The target is a DUF327 domain-containing protein from Bacillaceae.

Target sequence (residues cited without a prefix): MKINQDIRIAADKQNIRHQEAPSSAGSFRNAVLKESGQMKVSQLNQMIAELEAAGSRLSRSRNFQDLAKVKGLVKKIVQEAVDYGMQLKESKSWDYQGNSRSHKLIEQIDDKLIVLTEDLVKKEKTAIDILGTVGEIKGMLVNLYI

Starting antibody Fv (heavy chain H:, light chain L:, each numbered sequentially): VH: QVQLQESGPGLVAPSQSLSITCTVSGFSLTDFSMNWVRQPPGKGLEWLGMIKSKGKKYYNSALKSRLSISKDNSKSQVFLKMNSLHTDDTARYYCARYIILGLDYWGQGTTLTVSS VL: DIVLTQSPASLSASVGETVTITCRASGNLVGDLAWYQQKQGKSPQLLVYSAEDLMDGVPSRFSGSGSGTQYSLKINSLQPEDFGSYYCQHHHLYPWTFGGGTKLEIK

Structure prediction before any mutation:
Amino acid sequence: MKINQDIRIAADKQNIRHQEAPSSAGSFRNAVLKESGQMKVSQLNQMIAELEAAGSRLSRSRNFQDLAKVKGLVKKIVQEAVDYGMQLKESKSWDYQGNSRSHKLIEQIDDKLIVLTEDLVKKEKTAIDILGTVGEIKGMLVNLYI
Amino acid sequence: QVQLQESGPGLVAPSQSLSITCTVSGFSLTDFSMNWVRQPPGKGLEWLGMIKSKGKKYYNSALKSRLSISKDNSKSQVFLKMNSLHTDDTARYYCARYIILGLDYWGQGTTLTVSS
Amino acid sequence: DIVLTQSPASLSASVGETVTITCRASGNLVGDLAWYQQKQGKSPQLLVYSAEDLMDGVPSRFSGSGSGTQYSLKINSLQPEDFGSYYCQHHHLYPWTFGGGTKLEIK
């Protein structure tokens, strides 16, 4: 999710992909974009694995440092998934009406982060409950980019 | 092309009520949370409250008894109502959009002056 | 309610200097801290999310840091466009609050 849309619009539409394919035919440019997209998905999958590890650690430690790590990873994954979606839809803004499902999913993820925080504060939830909440968040995150 | 625009009465007498409208375009209120923030002249920002995409509301604790936030998704409008105005309520009132990272888009704000 | 205490309230600095603004919270924010810049007469703009991650388009001379109850915003090699007011804000648990702000003025 690119929050400073005005900056990107002023900088010629939406994004950080300032590298251009060589001046040759569009098929070469398309091959470069496809390879970049595969690298982005691989990066996202690696970040999901990091989230799984951080979630497992949080379920055992139940401390705020590990919670902050989980929350930070979730937000970075959201940002990277938004960047990937914008790369795929170069002609569309992420804020466009057609992305409603992704926007709703992001808000649900944010709500689950609040639940996760409350679960730690209340100290009534088990390690299994905390892992379950992280698992739900993971599932929602994967749905943003696959 | 995300835009937020606040509109309000400008000048209101003490003890009366305020109604400010935020009109949005470029996104749907069914997908985002909307916030109200105010800034008295020469002072800092004060969070007033929010309405989530599904309609749940949260308010500044000190102002909760006087505030009401609502929206009309079909008109792309969010409403702030505040009762029992005091001169201390004189401020610039902003609406701002929230999605997980922070308040990413802000309107230009509308000034309310509470004066006899 | 979580109270955010910013310091200093105001600061004068020259172009090229490095400045640090601090934000202290009355409770653990668990990384849910954002920084906003507000130039004179303009609406606030989100600079930093998750305490340390820059929004797109924000120059790398800005850096956020901190955890728990202690956070800071550092601006290296100040530029003329960096002068204005800076606010921290938490979106941890409801209600949300802003810090009192820091006004950064050219010396």

All structures here are computed, and the binding outcomes are judged from them rather than measured.

The first design swaps G to L at position L:31 and D to K at position L:32, both in CDR-L1. L:G31 grazes A68, while L:D32 forms salt bridges with K71 and K75. Per the model, binding falls sharply, and no reliable complex emerges. A lysine facing lysines probably turns attraction into repulsion, although the added bulk of leucine may share the blame.

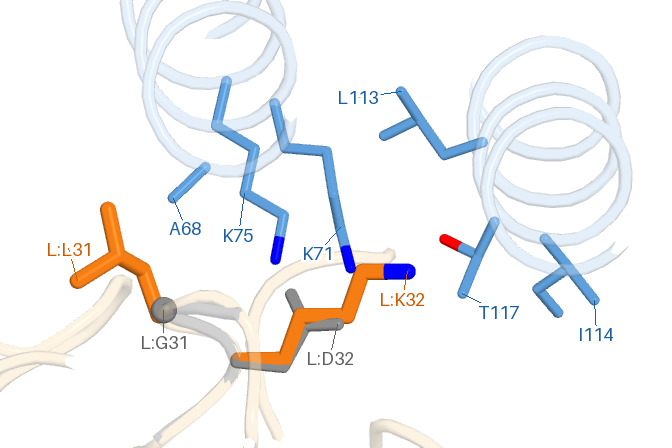
The L:31 G to L and L:32 D to K swaps, overlaid on the earlier pose near A68, K71 and K75, with old side chains gray, new ones orange and target residues blue. The close-ups each come from a single predicted structure, whose polar contacts are dashed; a bond that most other predictions lack is treated as absent in the text.

The starting sequence remains the working design and next receives K to P at position H:52. This CDR-H2 lysine lies against E107 and pairs with both it and D111. With proline present, predicted binding appears greatly diminished, and the placement of the antibody is again uncertain. Proline removes the charge that complements this acidic patch and may also distort the loop.

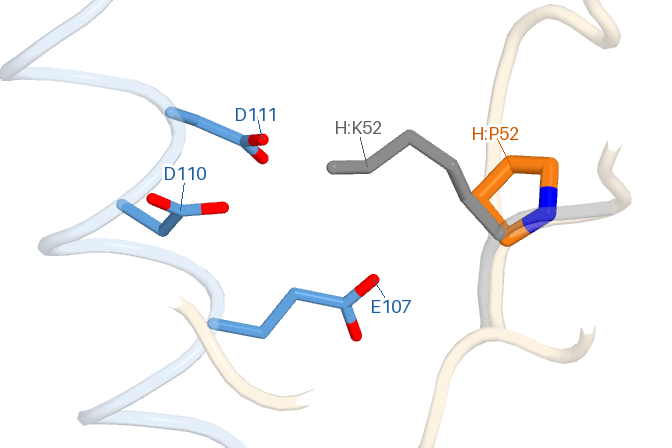
K to P at H:52, overlaid on the earlier pose beside E107, D110 and D111.

The next design combines I to Q at position H:100 with D to E at position L:56. H:I100, in CDR-H3, nestles against K75, V78, I106 and D110, while L:D56 sits near the like-charged D83. Versus the working design, the pair is predicted to bind far worse. Glutamine keeps only I106 and D110, the glutamate finds no lasting partner, and the antibody moves, losing contacts with D95 and Q5. A polar amide plausibly suits this largely nonpolar site poorly, though the swaps are not separated.

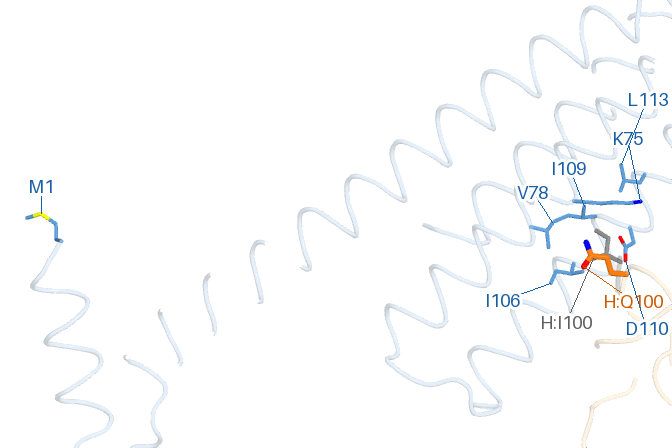
I to Q at H:100, with K75, V78, I106 and D110 among the surrounding residues.

Another design swaps K to T at position H:57, a CDR-H2 residue with no persistent target contact. The swap has essentially no effect on modelled binding and is not kept. Threonine also stays clear of the target, which probably explains the indifference.

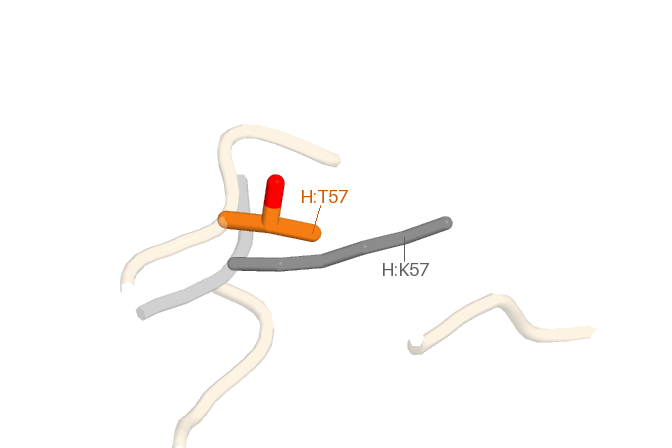
K to T at H:57, with no target residue near enough to draw.

D to S at position H:31 comes together with Y to D at position L:49. H:D31, in CDR-H1, hydrogen-bonds to S100 and touches H103, and the framework residue L:Y49 brushes Q79. Computed binding moves neither up nor down to any clear degree, so the working design stands. Serine retains only H103, and the new aspartate has no stable contact. In the shifted pose, H:K52 gains a salt bridge to D110 while L:D53 loses its bridge to K76, so gains may offset losses.

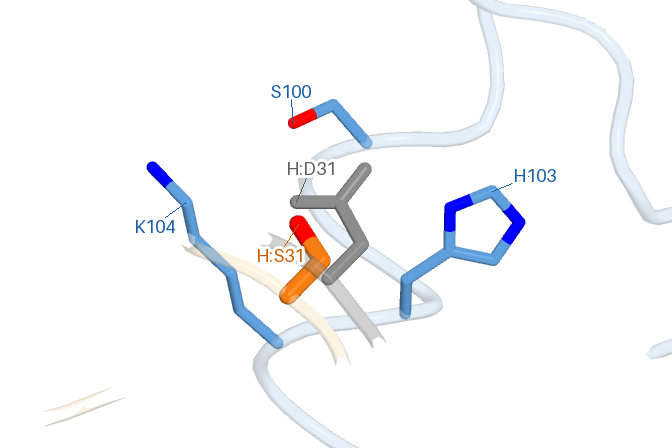
D to S at H:31, beside S100, H103 and K104.

The following design swaps V to A at position L:30, where valine rests on F64, L67 and A68. With alanine, predicted binding appears enhanced, and this becomes the working design. Alanine touches the same residues, but the antibody resettles: H:I100 reaches L113, H:K52 pairs with D110 and L:D32 lies closer against K71, while H:S53 gives up a hydrogen bond to E107. The smaller side chain may let the loop sit more snugly on the helix.

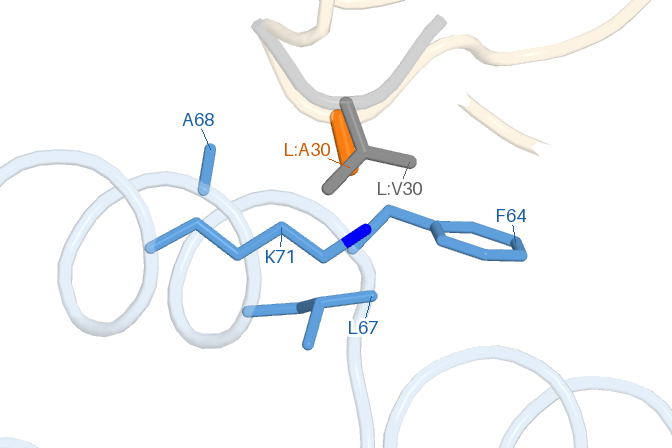
V to A at L:30, facing F64, L67, A68 and K71.

Next comes S to Y at position H:33, whose serine hydrogen-bonds to E107. Versus the working design, the variant is expected to bind far worse. Tyrosine leans on E107 and hydrogen-bonds to D110 and D111, but the pose changes and H:K52 loses its salt bridges to E107 and D110. The ring seems to intrude on the lysine's territory, so its new hydrogen bonds come at the cost of charge pairing.

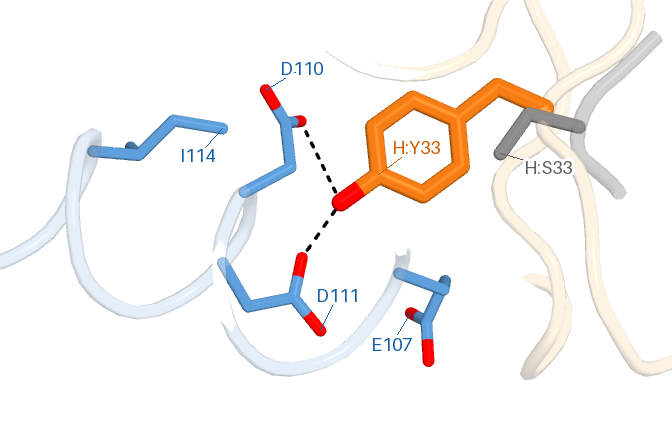
S to Y at H:33, near E107, D110 and D111.

One residue earlier, a design swaps F to L at position H:32, where the ring lies against H103. The swap improves predicted binding and joins the working design. Leucine preserves the H103 contact, and H:S53 recovers its hydrogen bond to E107. A slimmer nonpolar side chain may help the neighboring loops settle.

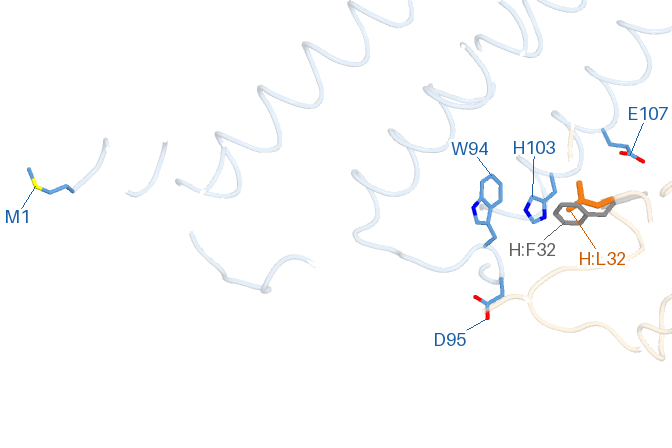
F to L at H:32, with H103, E107 and W94 nearby.

A further design pairs S to Y at position H:33 with I to Y at position H:100. The serine bonds to E107, and the isoleucine now contacts K75, V78, I106, I109, D110 and L113. Per the model, binding drops steeply, leaving no dependable arrangement of the complex. Crowding is a plausible cause, but tyrosine at H:33 is already damaging alone, so the cost at H:100 remains unknown.

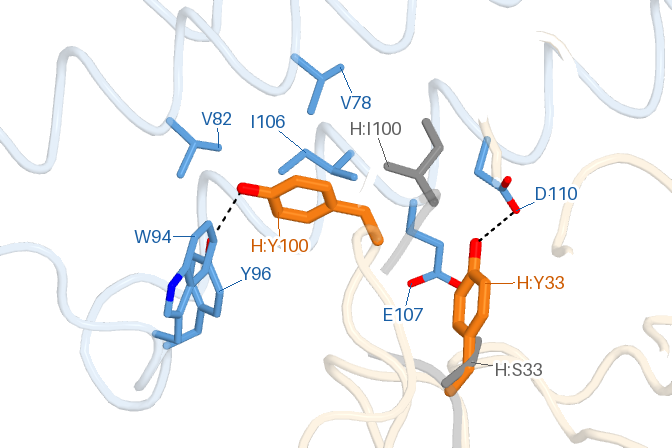
S to Y at H:33 and I to Y at H:100, with V78, I106, E107 and D110.

The next swap is S to L at position H:53, where serine hydrogen-bonds to E107 through both backbone and side chain. In its presence, modelled binding appears diminished. Leucine touches E107 without those bonds, and H:K52 loses its bridge to D110. A large nonpolar group probably fits badly beside this acidic patch.

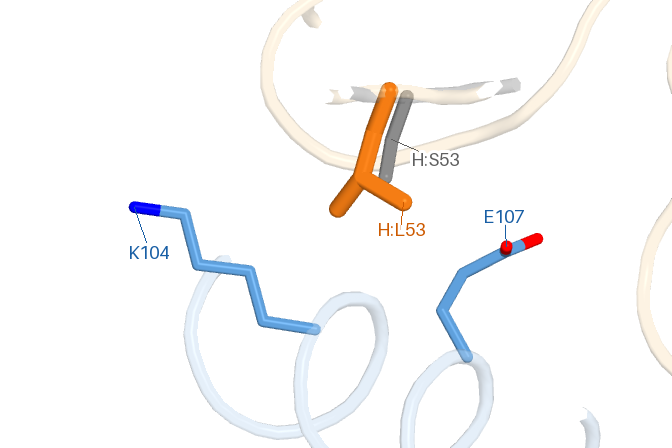
S to L at H:53, beside K104 and E107.

Another design swaps L to V at position H:32, shortening the side chain that meets H103. It is predicted to bind worse than the working design. Valine still touches H103, and H:I99 now does too, so the contacts do not explain the decline. Leucine may simply have a better length and shape than either valine or phenylalanine.

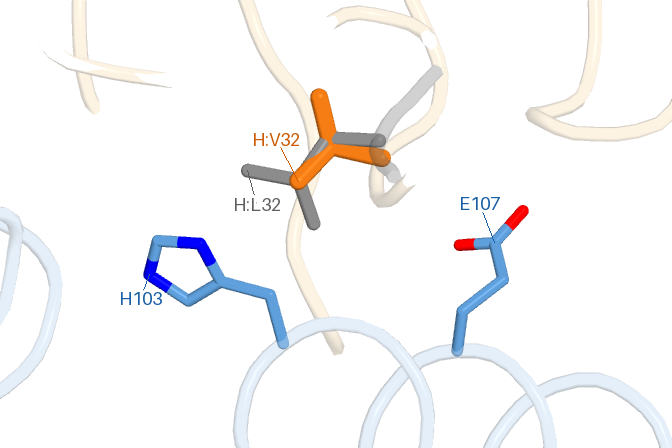
L to V at H:32, near H103 and E107.

K to R at position H:52 is then combined with H to F at position L:92. The lysine pairs with E107, D110 and D111, while the CDR-L3 histidine only skims L67, K71, I114 and T117. Together the swaps improve computed binding, and both enter the working design. Arginine maintains the salt bridges, and phenylalanine settles on F64, T117 and V121. L:Y49 presses against Q79, though L:A30 leaves F64 and L:H91 loses a hydrogen bond to K75. Better nonpolar burial and arginine's broad charged tip could each contribute.

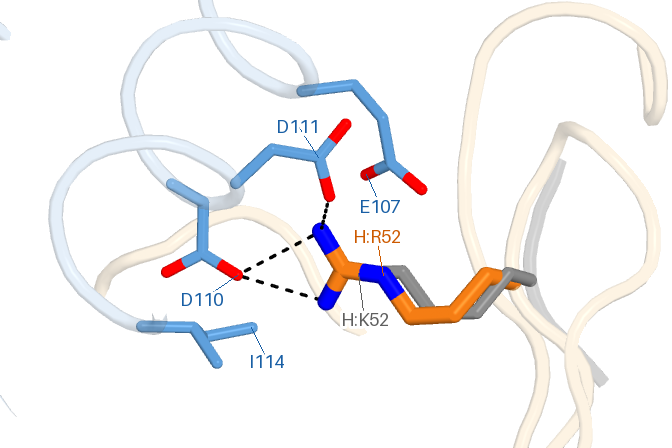
K to R at H:52, facing E107, D110, D111 and I114.

The next design swaps Y to Q at position H:105 and D to Y at position L:32. H:Y105 grazes S93, while L:D32 bridges to K71 and K75. Per the model, binding moves steeply downward. Glutamine holds no lasting contact, and the new tyrosine lies along both lysines, hydrogen-bonding to the K71 backbone. The antibody shifts, and H:Y98 loses its hold on D110. The missing negative charge at L:32 is a likely cause, though it is not tested alone.

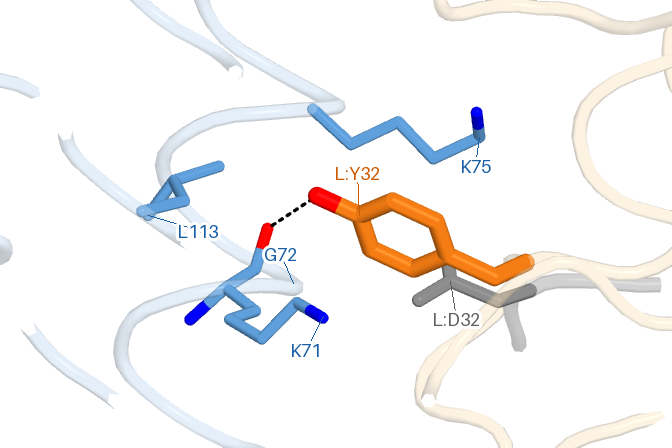
D to Y at L:32, with the earlier binder overlaid on the new pose near K71, G72 and K75.

G to S at position H:26 is tried alongside S to T at position H:53. The glycine lightly touches D95, and H:S53 hydrogen-bonds to E107. Predicted binding appears about unchanged, and neither swap is kept. The new serine has no regular partner, while threonine touches E107 without the hydrogen bonds. Those bonds may therefore be dispensable, and leucine's earlier penalty may owe more to its bulk.

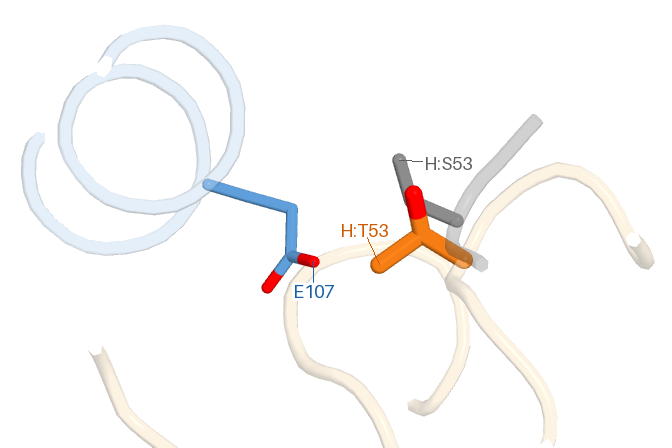
S to T at H:53, beside E107.

The best design overall carries V to A at L:30, F to L at H:32, K to R at H:52 and H to F at L:92. It has a confidently modelled interface and is predicted to bind far better than the start.

Its sequence: VH: QVQLQESGPGLVAPSQSLSITCTVSGFSLTDLSMNWVRQPPGKGLEWLGMIRSKGKKYYNSALKSRLSISKDNSKSQVFLKMNSLHTDDTARYYCARYIILGLDYWGQGTTLTVSS VL: DIVLTQSPASLSASVGETVTITCRASGNLAGDLAWYQQKQGKSPQLLVYSAEDLMDGVPSRFSGSGSGTQYSLKINSLQPEDFGSYYCQHHFLYPWTFGGGTKLEIK

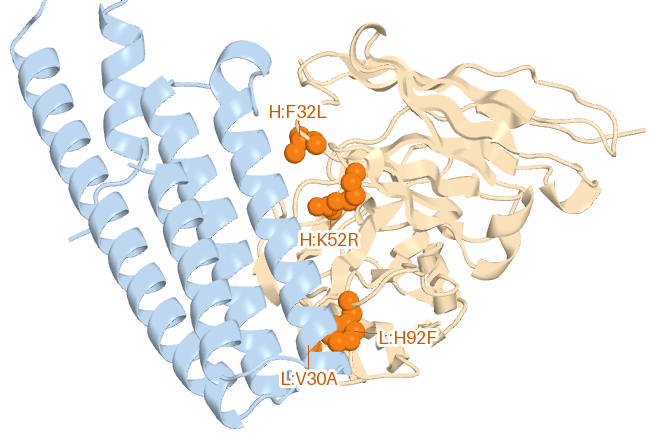
The final complex, with the target pale blue, the binder pale orange and side chains that differ from the start as orange spheres.

The predictions favor a binder that matches the charges on this helical surface and covers the nonpolar patches among them. A long, positive side chain at H:52 meets E107, D110 and D111, with H:Y98 also bonding to D110 and small polar residues at H:33 and H:53 flanking E107. Aspartate at L:32 complements K71 and K75. Isoleucine at H:100 fits among V78, I106, I109 and L113, and leucine at H:32 suits H103. Alanine is preferred to valine at L:30, and phenylalanine at L:92 covers F64 and V121, although its benefit is seen only together with H:R52.

The same predictions argue against proline at H:52, tyrosine at H:33, leucine at H:53 and valine at H:32. Less directly, since the evidence comes from paired swaps, they discourage removing the negative charge at L:32 or placing glutamine or tyrosine at H:100.